Q: The target is a YdhG-like domain-containing protein from Bacteroidota, with the sequence: MIVNYNEAYNQGMRMNTTISSFAEYLQNIPEESKPKLLELMAIIKEAVPQAEEGISYGIPTYKYLGGLVAVGATKKHVAFYVMSNSVLNHFENQLIGMDYATGTIRFKFDGVLPKNLIQEIVKIRVEDNEYIYSQRKTKKK

The starting nanobody, numbered sequentially along its chain, is: QVQLVESGGGLVQPGRSLRLSCAASGYDLGKFYTAWYRQAPGKQRELVASIFKDGSTNYADSVKGRFTISRDNGKNTVYLQMNSLKPEDTAVYYCNVRRINYWGQGTQVTVSS

In silico complex, binder last:
Amino acid sequence: MIVNYNEAYNQGMRMNTTISSFAEYLQNIPEESKPKLLELMAIIKEAVPQAEEGISYGIPTYKYLGGLVAVGATKKHVAFYVMSNSVLNHFENQLIGMDYATGTIRFKFDGVLPKNLIQEIVKIRVEDNEYIYSQRKTKKK
Amino acid sequence: QVQLVESGGGLVQPGRSLRLSCAASGYDLGKFYTAWYRQAPGKQRELVASIFKDGSTNYADSVKGRFTISRDNGKNTVYLQMNSLKPEDTAVYYCNVRRINYWGQGTQVTVSS
Repeated sequence: MIVNYNEAYNQGMRMNTTISSFAEYLQNIPEESKPKLLELMAIIKEAVPQAEEGISYGIPTYKYLGGLVAVGATKKHVAFYVMSNSVLNHFENQLIGMDYATGTIRFKFDGVLPKNLIQEIVKIRVEDNEYIYSQRKTKKK
Repeated sequence: QVQLVESGGGLVQPGRSLRLSCAASGYDLGKFYTAWYRQAPGKQRELVASIFKDGSTNYADSVKGRFTISRDNGKNTVYLQMNSLKPEDTAVYYCNVRRINYWGQGTQVTVSS
């Protein structure tokens, strides 16, 4: 059965899946979201300059020994995809009053990004990936 | 078996210093993120300071410039040097190893005239 990709939100998905770079993604999101998304990208780049930048599932994705974090923009917010509920649970007290759920933190276009928290999260994700990678190599023996 | 032992708490006057220690056995603190938390009566537990595998550190705004987290890999121990102590620093201080979700028993710090 063939899915109709011209349905309302599926057009957004189709456009996202043809995007191949951060720069191209930025050309295809709402103008009002661009300053905040660029700010978020800069914060992440500073913390993990060694991460590979690419597009996965139509959104900007940072990779280091696997998927690390991702970012994106919607009509309502900029999203920071942490890819770990364990990390968000660890920071639950620092997340009080913030909009977050299921491995994701959402930022309004006009808010202030919590730079130190974002960078601490990214660095822990690096350490988690390093640990998981080391365990997989040990088990393959 | 993993063990974390916090020590170094006590009763001190405002303006004085204390050094907390978190000694580990059965687990290498030098290879993982470790943090100091504190909990005052009736308050939520809050992150105070953290140290990463690469030795970089982060601090809560309320303690920046006064507290220093450090690690001695030879002793498998993480420290919290607390200078210029204030009554607001009164709390039970906990060492946490996030990777294994392990908490020490806590050490009481009381800052009072």

A: All structures and outcomes here are computed, and none has been checked by experiment.

Q: What does changing the nanobody's serine 56 to tyrosine do?

A: Ser56, in CDR2, hydrogen-bonds to target Lys123. The substitution is predicted to be neutral, so the starting design remains the parent sequence. Tyrosine rests against Lys123 and bonds to target Gln119 instead, apparently an even trade.

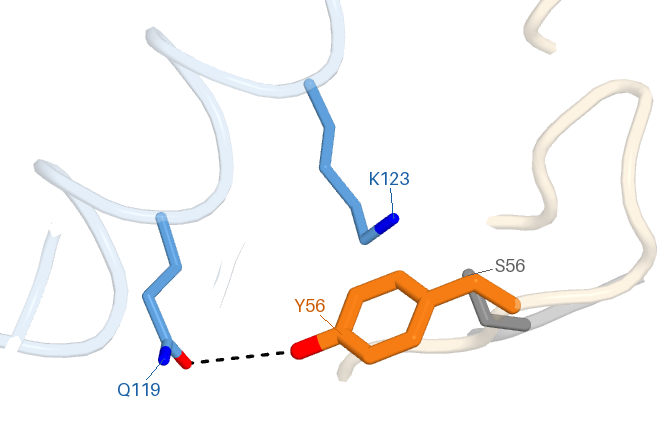
Serine 56 to tyrosine near Gln119 and Lys123, with the old side chain gray, the new one orange and target residues blue. The close-ups each come from a single predicted structure, whose polar contacts are dashed; the text follows the consensus of the predictions, so the two can differ.

Q: What about arginine 99 to aspartate?

A: Arg99, in CDR3, forms a salt bridge with target Asp128 and lies against Tyr131. The variant is predicted to be harmful and is dropped. Aspartate makes no steady contact, probably because its negative charge suits this acidic patch poorly.

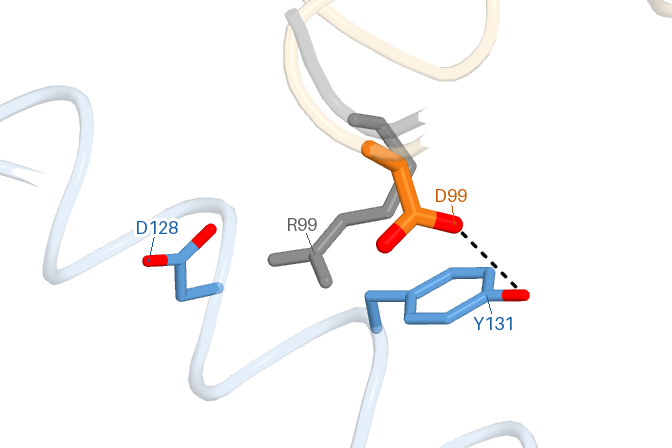
Arginine 99 to aspartate, with target Asp128 and Tyr131.

Q: And serine 50 to threonine with phenylalanine 52 to leucine?

A: In CDR2, Ser50 hydrogen-bonds to target Glu120, while Phe52 covers Glu120, Lys123 and Ile124. The calculation strongly disfavors the pair, which is discarded. No reliable binding mode emerges, and the effects of the two substitutions cannot be separated.

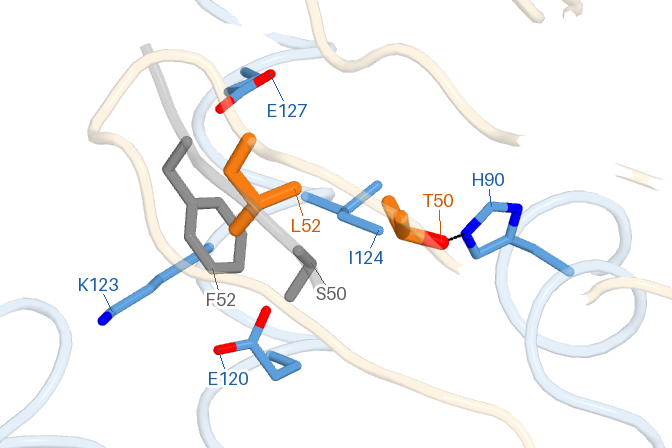
Serine 50 to threonine and phenylalanine 52 to leucine, with target Glu120, Lys123 and Ile124.

Q: How does glycine 30 to serine fare?

A: Gly30, in CDR1, has no steady contact with the target. The substitution is predicted to be harmless but brings no gain, so the parent sequence stays. Serine makes no lasting contact either, which likely explains the indifference.

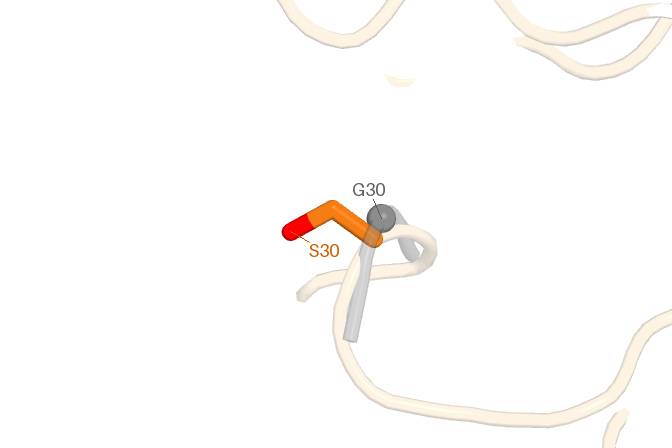
Glycine 30 to serine, with no target residue close enough to draw.

Q: What happens with arginine 98 to tyrosine?

A: Arg98, in CDR3, hydrogen-bonds to target Ser86, leans on His90 and Ile124, and pairs with Asp128. The change is predicted to strengthen binding, and this variant becomes the parent sequence. Tyrosine gives up the salt bridge and hydrogen bond but nestles against Val87, His90 and Ile124, suggesting that this largely nonpolar patch prefers a ring to a charge. Elsewhere, nanobody Gln44 reaches target Asn93, and nanobody Asn58 reaches target Asn116.

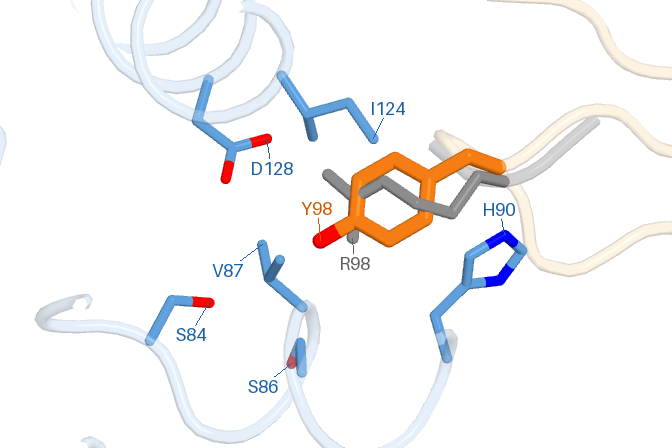
Arginine 98 to tyrosine, with target Ser86, Val87, His90, Ile124 and Asp128.

Q: What about phenylalanine 52 to histidine with isoleucine 100 to leucine?

A: Phe52 now rests on target Glu120 and Lys123, while Ile100, in CDR3, has no steady contact. Together the substitutions are predicted to be highly deleterious, and neither is kept. Histidine trades packing for hydrogen bonds to Glu120 and Glu127, leucine stays off the target, and nanobody Asn58 loses target Asn116. This variant alone cannot show which substitution is responsible.

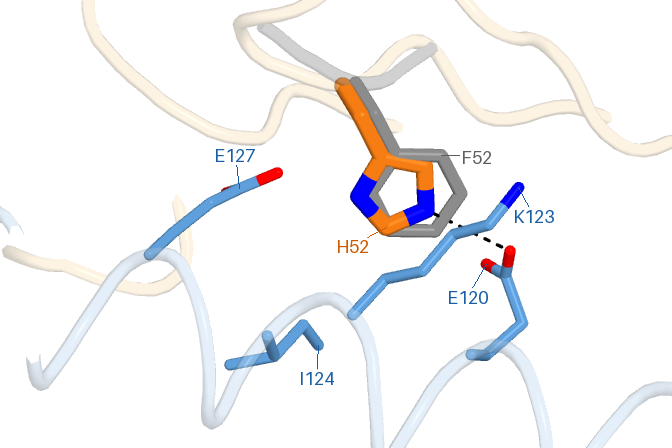
Phenylalanine 52 to histidine, with target Glu120, Lys123 and Glu127.

Q: And phenylalanine 52 to histidine alone?

A: The same ring on target Glu120 and Lys123 is replaced. Binding is predicted to weaken, though less than with the pair, so Phe52 stays. Histidine touches both residues and bonds to Glu127, but a smaller, polar ring may cover their carbon chains less well. The contacts do not explain the added cost with Leu100.

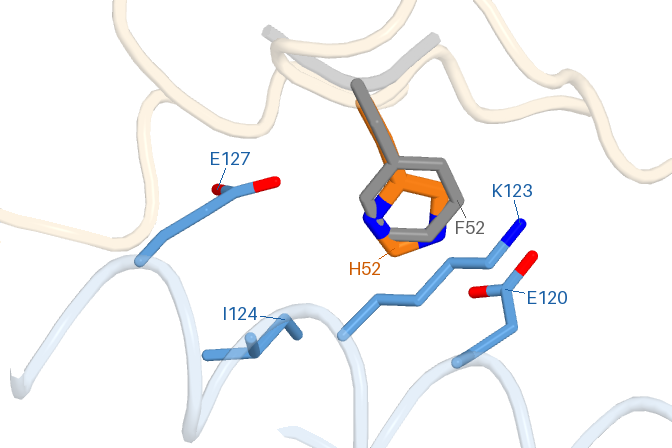
Phenylalanine 52 to histidine, beside target Glu120, Lys123, Ile124 and Glu127.

Q: What does tyrosine 33 to leucine do?

A: Tyr33, in CDR1, hydrogen-bonds to target Glu120 and lies against it and Ile124, while its backbone bonds to Glu127. The substitution is predicted to be beneficial and joins Tyr98 in the parent sequence. Leucine loses Glu120 but keeps the backbone bond and packs against Ile124 and Glu127. A flexible aliphatic chain may fit here better than a rigid ring.

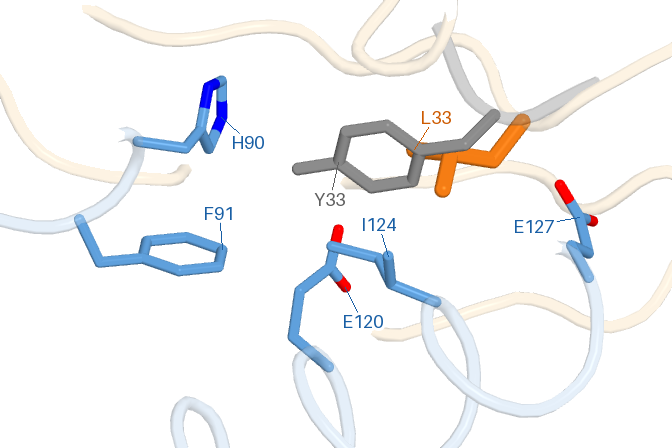
Tyrosine 33 to leucine, with target Glu120, Ile124 and Glu127.

Q: How about phenylalanine 52 to tryptophan with tyrosine 98 to leucine?

A: Phe52 touches target Glu120, Lys123 and Glu127. Tyr98 sits among Ser86, Val87, His90 and Ile124, bonding to the Val87 backbone. The pair is predicted to be very harmful and is set aside. There is no dependable model of the complex; extra bulk at 52, the missing ring at 98, or both could be the cause.

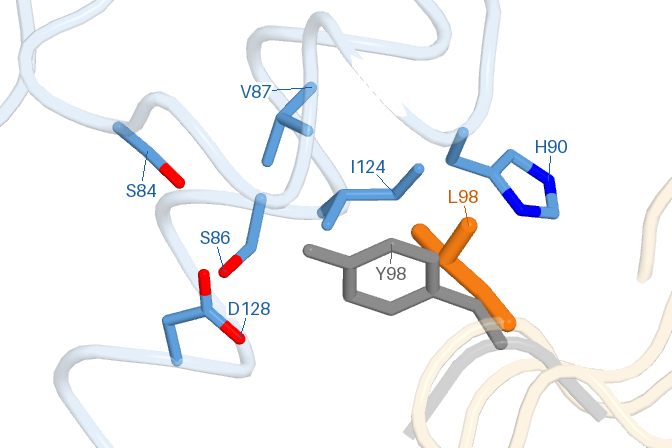
Tyrosine 98 to leucine, laid onto the parent sequence's pose, with target Val87, His90 and Ile124.

Q: What does phenylalanine 52 to histidine do with Leu33 present?

A: Here Phe52 spans target Glu120, Lys123 and Glu127. A large weakening of binding is predicted, and the parent sequence stands. Histidine contacts Lys123 and bonds to Glu127 but misses Glu120. Since nanobody Leu33 also leaves Glu120 uncovered, the phenyl ring may matter more in this background.

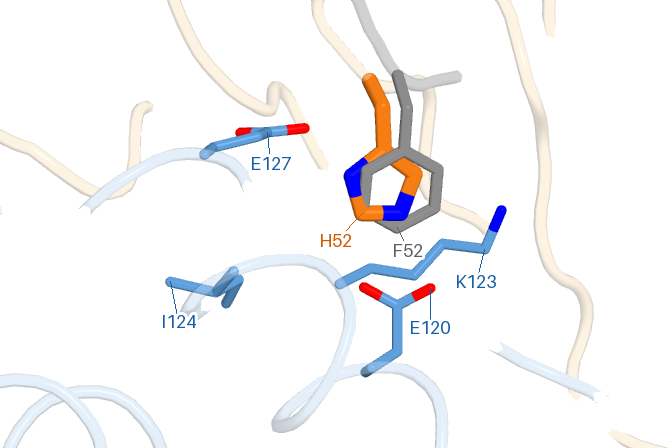
Phenylalanine 52 to histidine, near target Glu120, Lys123 and Glu127.

Q: And phenylalanine 52 to tyrosine with serine 56 to proline?

A: Phe52 has those same partners, and Ser56 hydrogen-bonds to target Lys123. This variant is heavily disfavored by the calculation and goes no further. Its placement on the target is uncertain. Proline lacks serine's hydroxyl and could distort CDR2, but the tyrosine may also contribute.

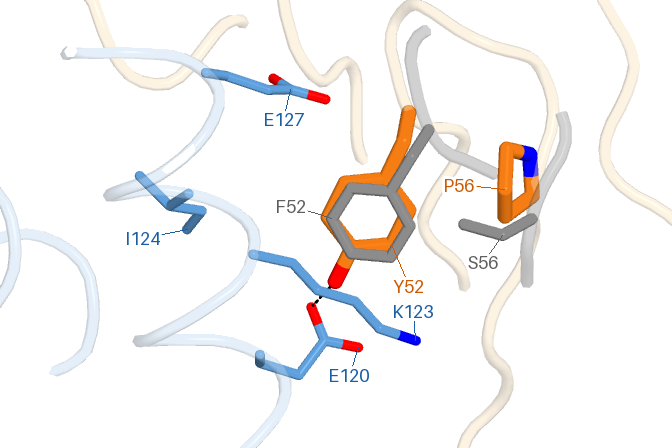
Phenylalanine 52 to tyrosine and serine 56 to proline, with target Glu120, Lys123 and Glu127.

Q: What about phenylalanine 52 to isoleucine?

A: This replaces the ring lying across target Glu120, Lys123 and Glu127. It is predicted to be severely deleterious, so Phe52 is retained. No convincing complex forms in the model, suggesting that the site needs a flat shape as well as hydrophobicity.

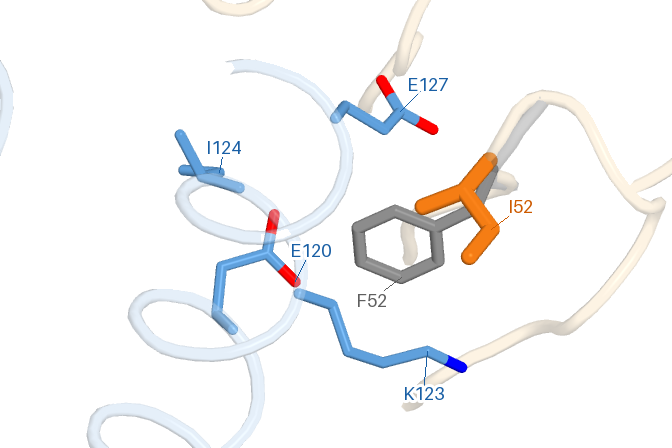
Phenylalanine 52 to isoleucine, laid onto the parent sequence's pose, with target Glu120, Lys123 and Glu127.

Q: How does tyrosine 98 to lysine fare?

A: Tyr98 fills the patch formed by target Ser86, Val87, His90 and Ile124. Lysine is predicted to weaken binding greatly and is not adopted. The model finds no trustworthy arrangement, perhaps because lysine lacks the flat face that both tyrosine and arginine offer.

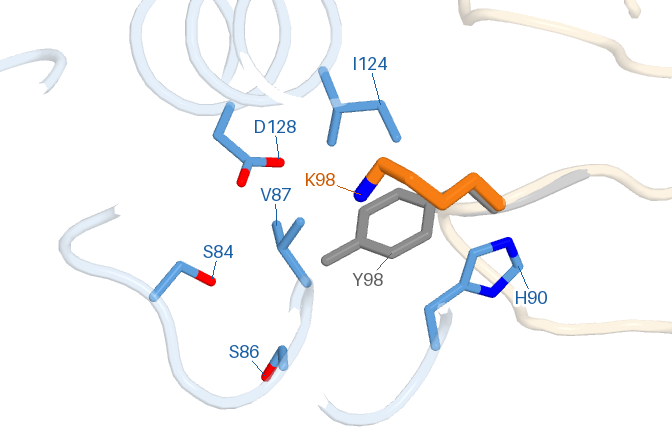
Tyrosine 98 to lysine, laid onto the parent sequence's pose, with target Ser86, Val87, His90 and Ile124.

Q: What happens with leucine 33 to arginine and arginine 99 to glutamine?

A: Leu33 rests on target Ile124 and Glu127, while Arg99 pairs with Asp128 and touches Tyr131. The combination is predicted to be helpful, and both substitutions enter the parent sequence. Arg33 keeps the Ile124 contact and the backbone bond to Glu127, adding a salt bridge to Glu120. Gln99 hydrogen-bonds to Glu127, and nanobody Lys31 meets target Tyr131. The positive charge may be better placed near Glu120, though neither substitution can be credited alone.

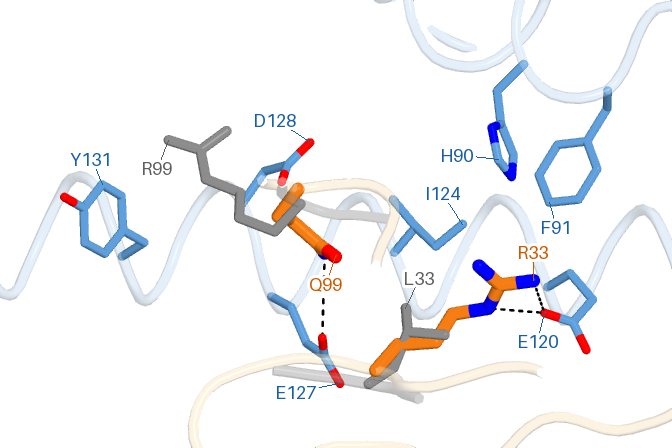
Leucine 33 to arginine and arginine 99 to glutamine, with target Glu120, Ile124, Glu127, Asp128 and Tyr131.

Q: And phenylalanine 52 to leucine with tyrosine 98 to arginine?

A: Phe52 covers target Glu120 and Lys123. Tyr98 packs into its usual patch, bonding to target Ser86 and the Val87 backbone. The calculation sharply disfavors this variant, leaving the parent sequence unchanged. Leucine reaches only Lys123, while arginine bonds to Ser84 and Ser86 and regains Asp128 but loses Ile124. The polar gains apparently cannot offset the packing lost across both sites.

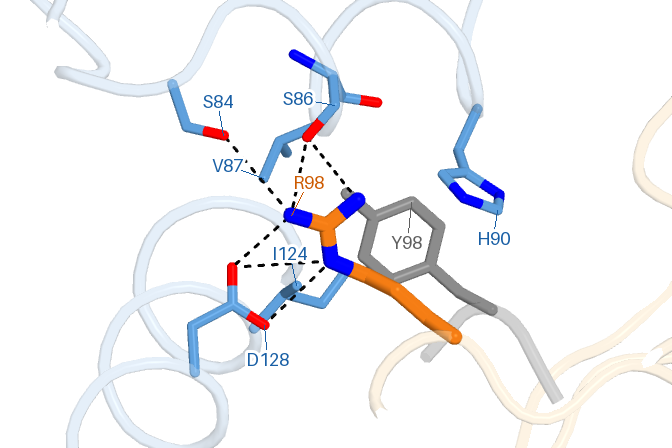
Tyrosine 98 to arginine, with target Ser84, Ser86, Ile124 and Asp128.

Q: What does asparagine 96 to aspartate do?

A: Asn96, at the base of CDR3, only grazes target His90. The substitution is predicted to be very harmful and is dropped. Aspartate gains a hydrogen bond to His90, but nanobody Gln44 and Arg45 lose target Asn93, and nanobody Lys31 loses target Tyr131. A partly buried charge may be costly, although the contacts do not establish that.

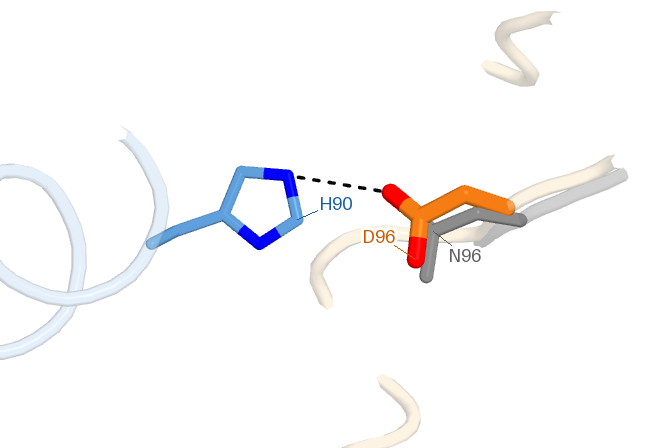
Asparagine 96 to aspartate, with target His90.

Q: What about phenylalanine 52 to tyrosine with serine 56 to leucine?

A: Phe52 lies on target Glu120 and Lys123, and Ser56 bonds to Lys123. Much weaker binding is predicted, so neither change is kept. Tyrosine preserves the packing and adds a bond to Glu120, while leucine only brushes Lys123, which now pairs with nanobody Asp54. Nanobody Tyr98 loses its bond to target Ser86. These shifts do not clearly explain so large a decline.

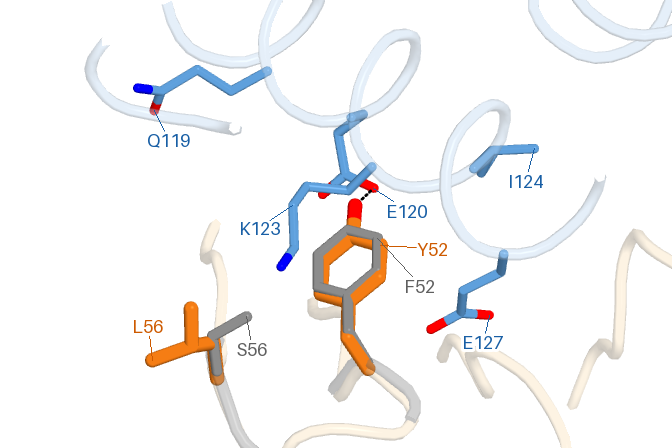
Phenylalanine 52 to tyrosine and serine 56 to leucine, with target Glu120 and Lys123.

Q: Which design comes out best overall?

A: The variant carrying Arg33, Tyr98 and Gln99 is predicted to bind far better than the starting nanobody, with a confidently modelled interface. Its sequence is: QVQLVESGGGLVQPGRSLRLSCAASGYDLGKFRTAWYRQAPGKQRELVASIFKDGSTNYADSVKGRFTISRDNGKNTVYLQMNSLKPEDTAVYYCNVYQINYWGQGTQVTVSS

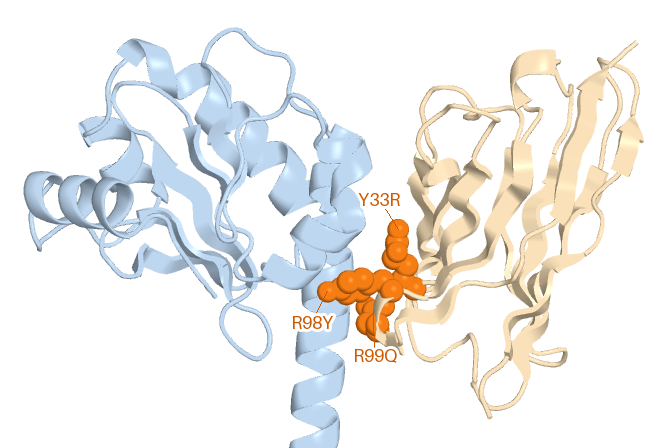
The whole final complex, with the target pale blue, the nanobody pale orange and side chains that differ from the start as orange spheres.

Q: What does this target want from a binder?

A: The predictions favor two aromatic anchors on the nanobody: phenylalanine at 52, across target Glu120 and Lys123, and tyrosine at 98, against Val87, His90 and Ile124. At 33 they favor a flexible chain that touches target Ile124, either leucine or, together with Gln99, an arginine that reaches Glu120.

Around these, nanobody Ser50, Lys53, Ser56 and Asn58 supply polar contacts to the target helix running from Asn116 to Glu130. Framework Tyr37 and Trp103 meet target His90, while Gln44 and Arg45 meet Asn93. Nanobody position 30 tolerates serine, and 56 tolerates tyrosine.

The predictions argue against aspartate at 96 or 99, lysine at 98, and histidine or isoleucine at 52. Every other replacement of Phe52 is also disfavored, though only seen in pairs. An added hydrogen bond or salt bridge is no guarantee of better predicted binding, especially when packing is lost.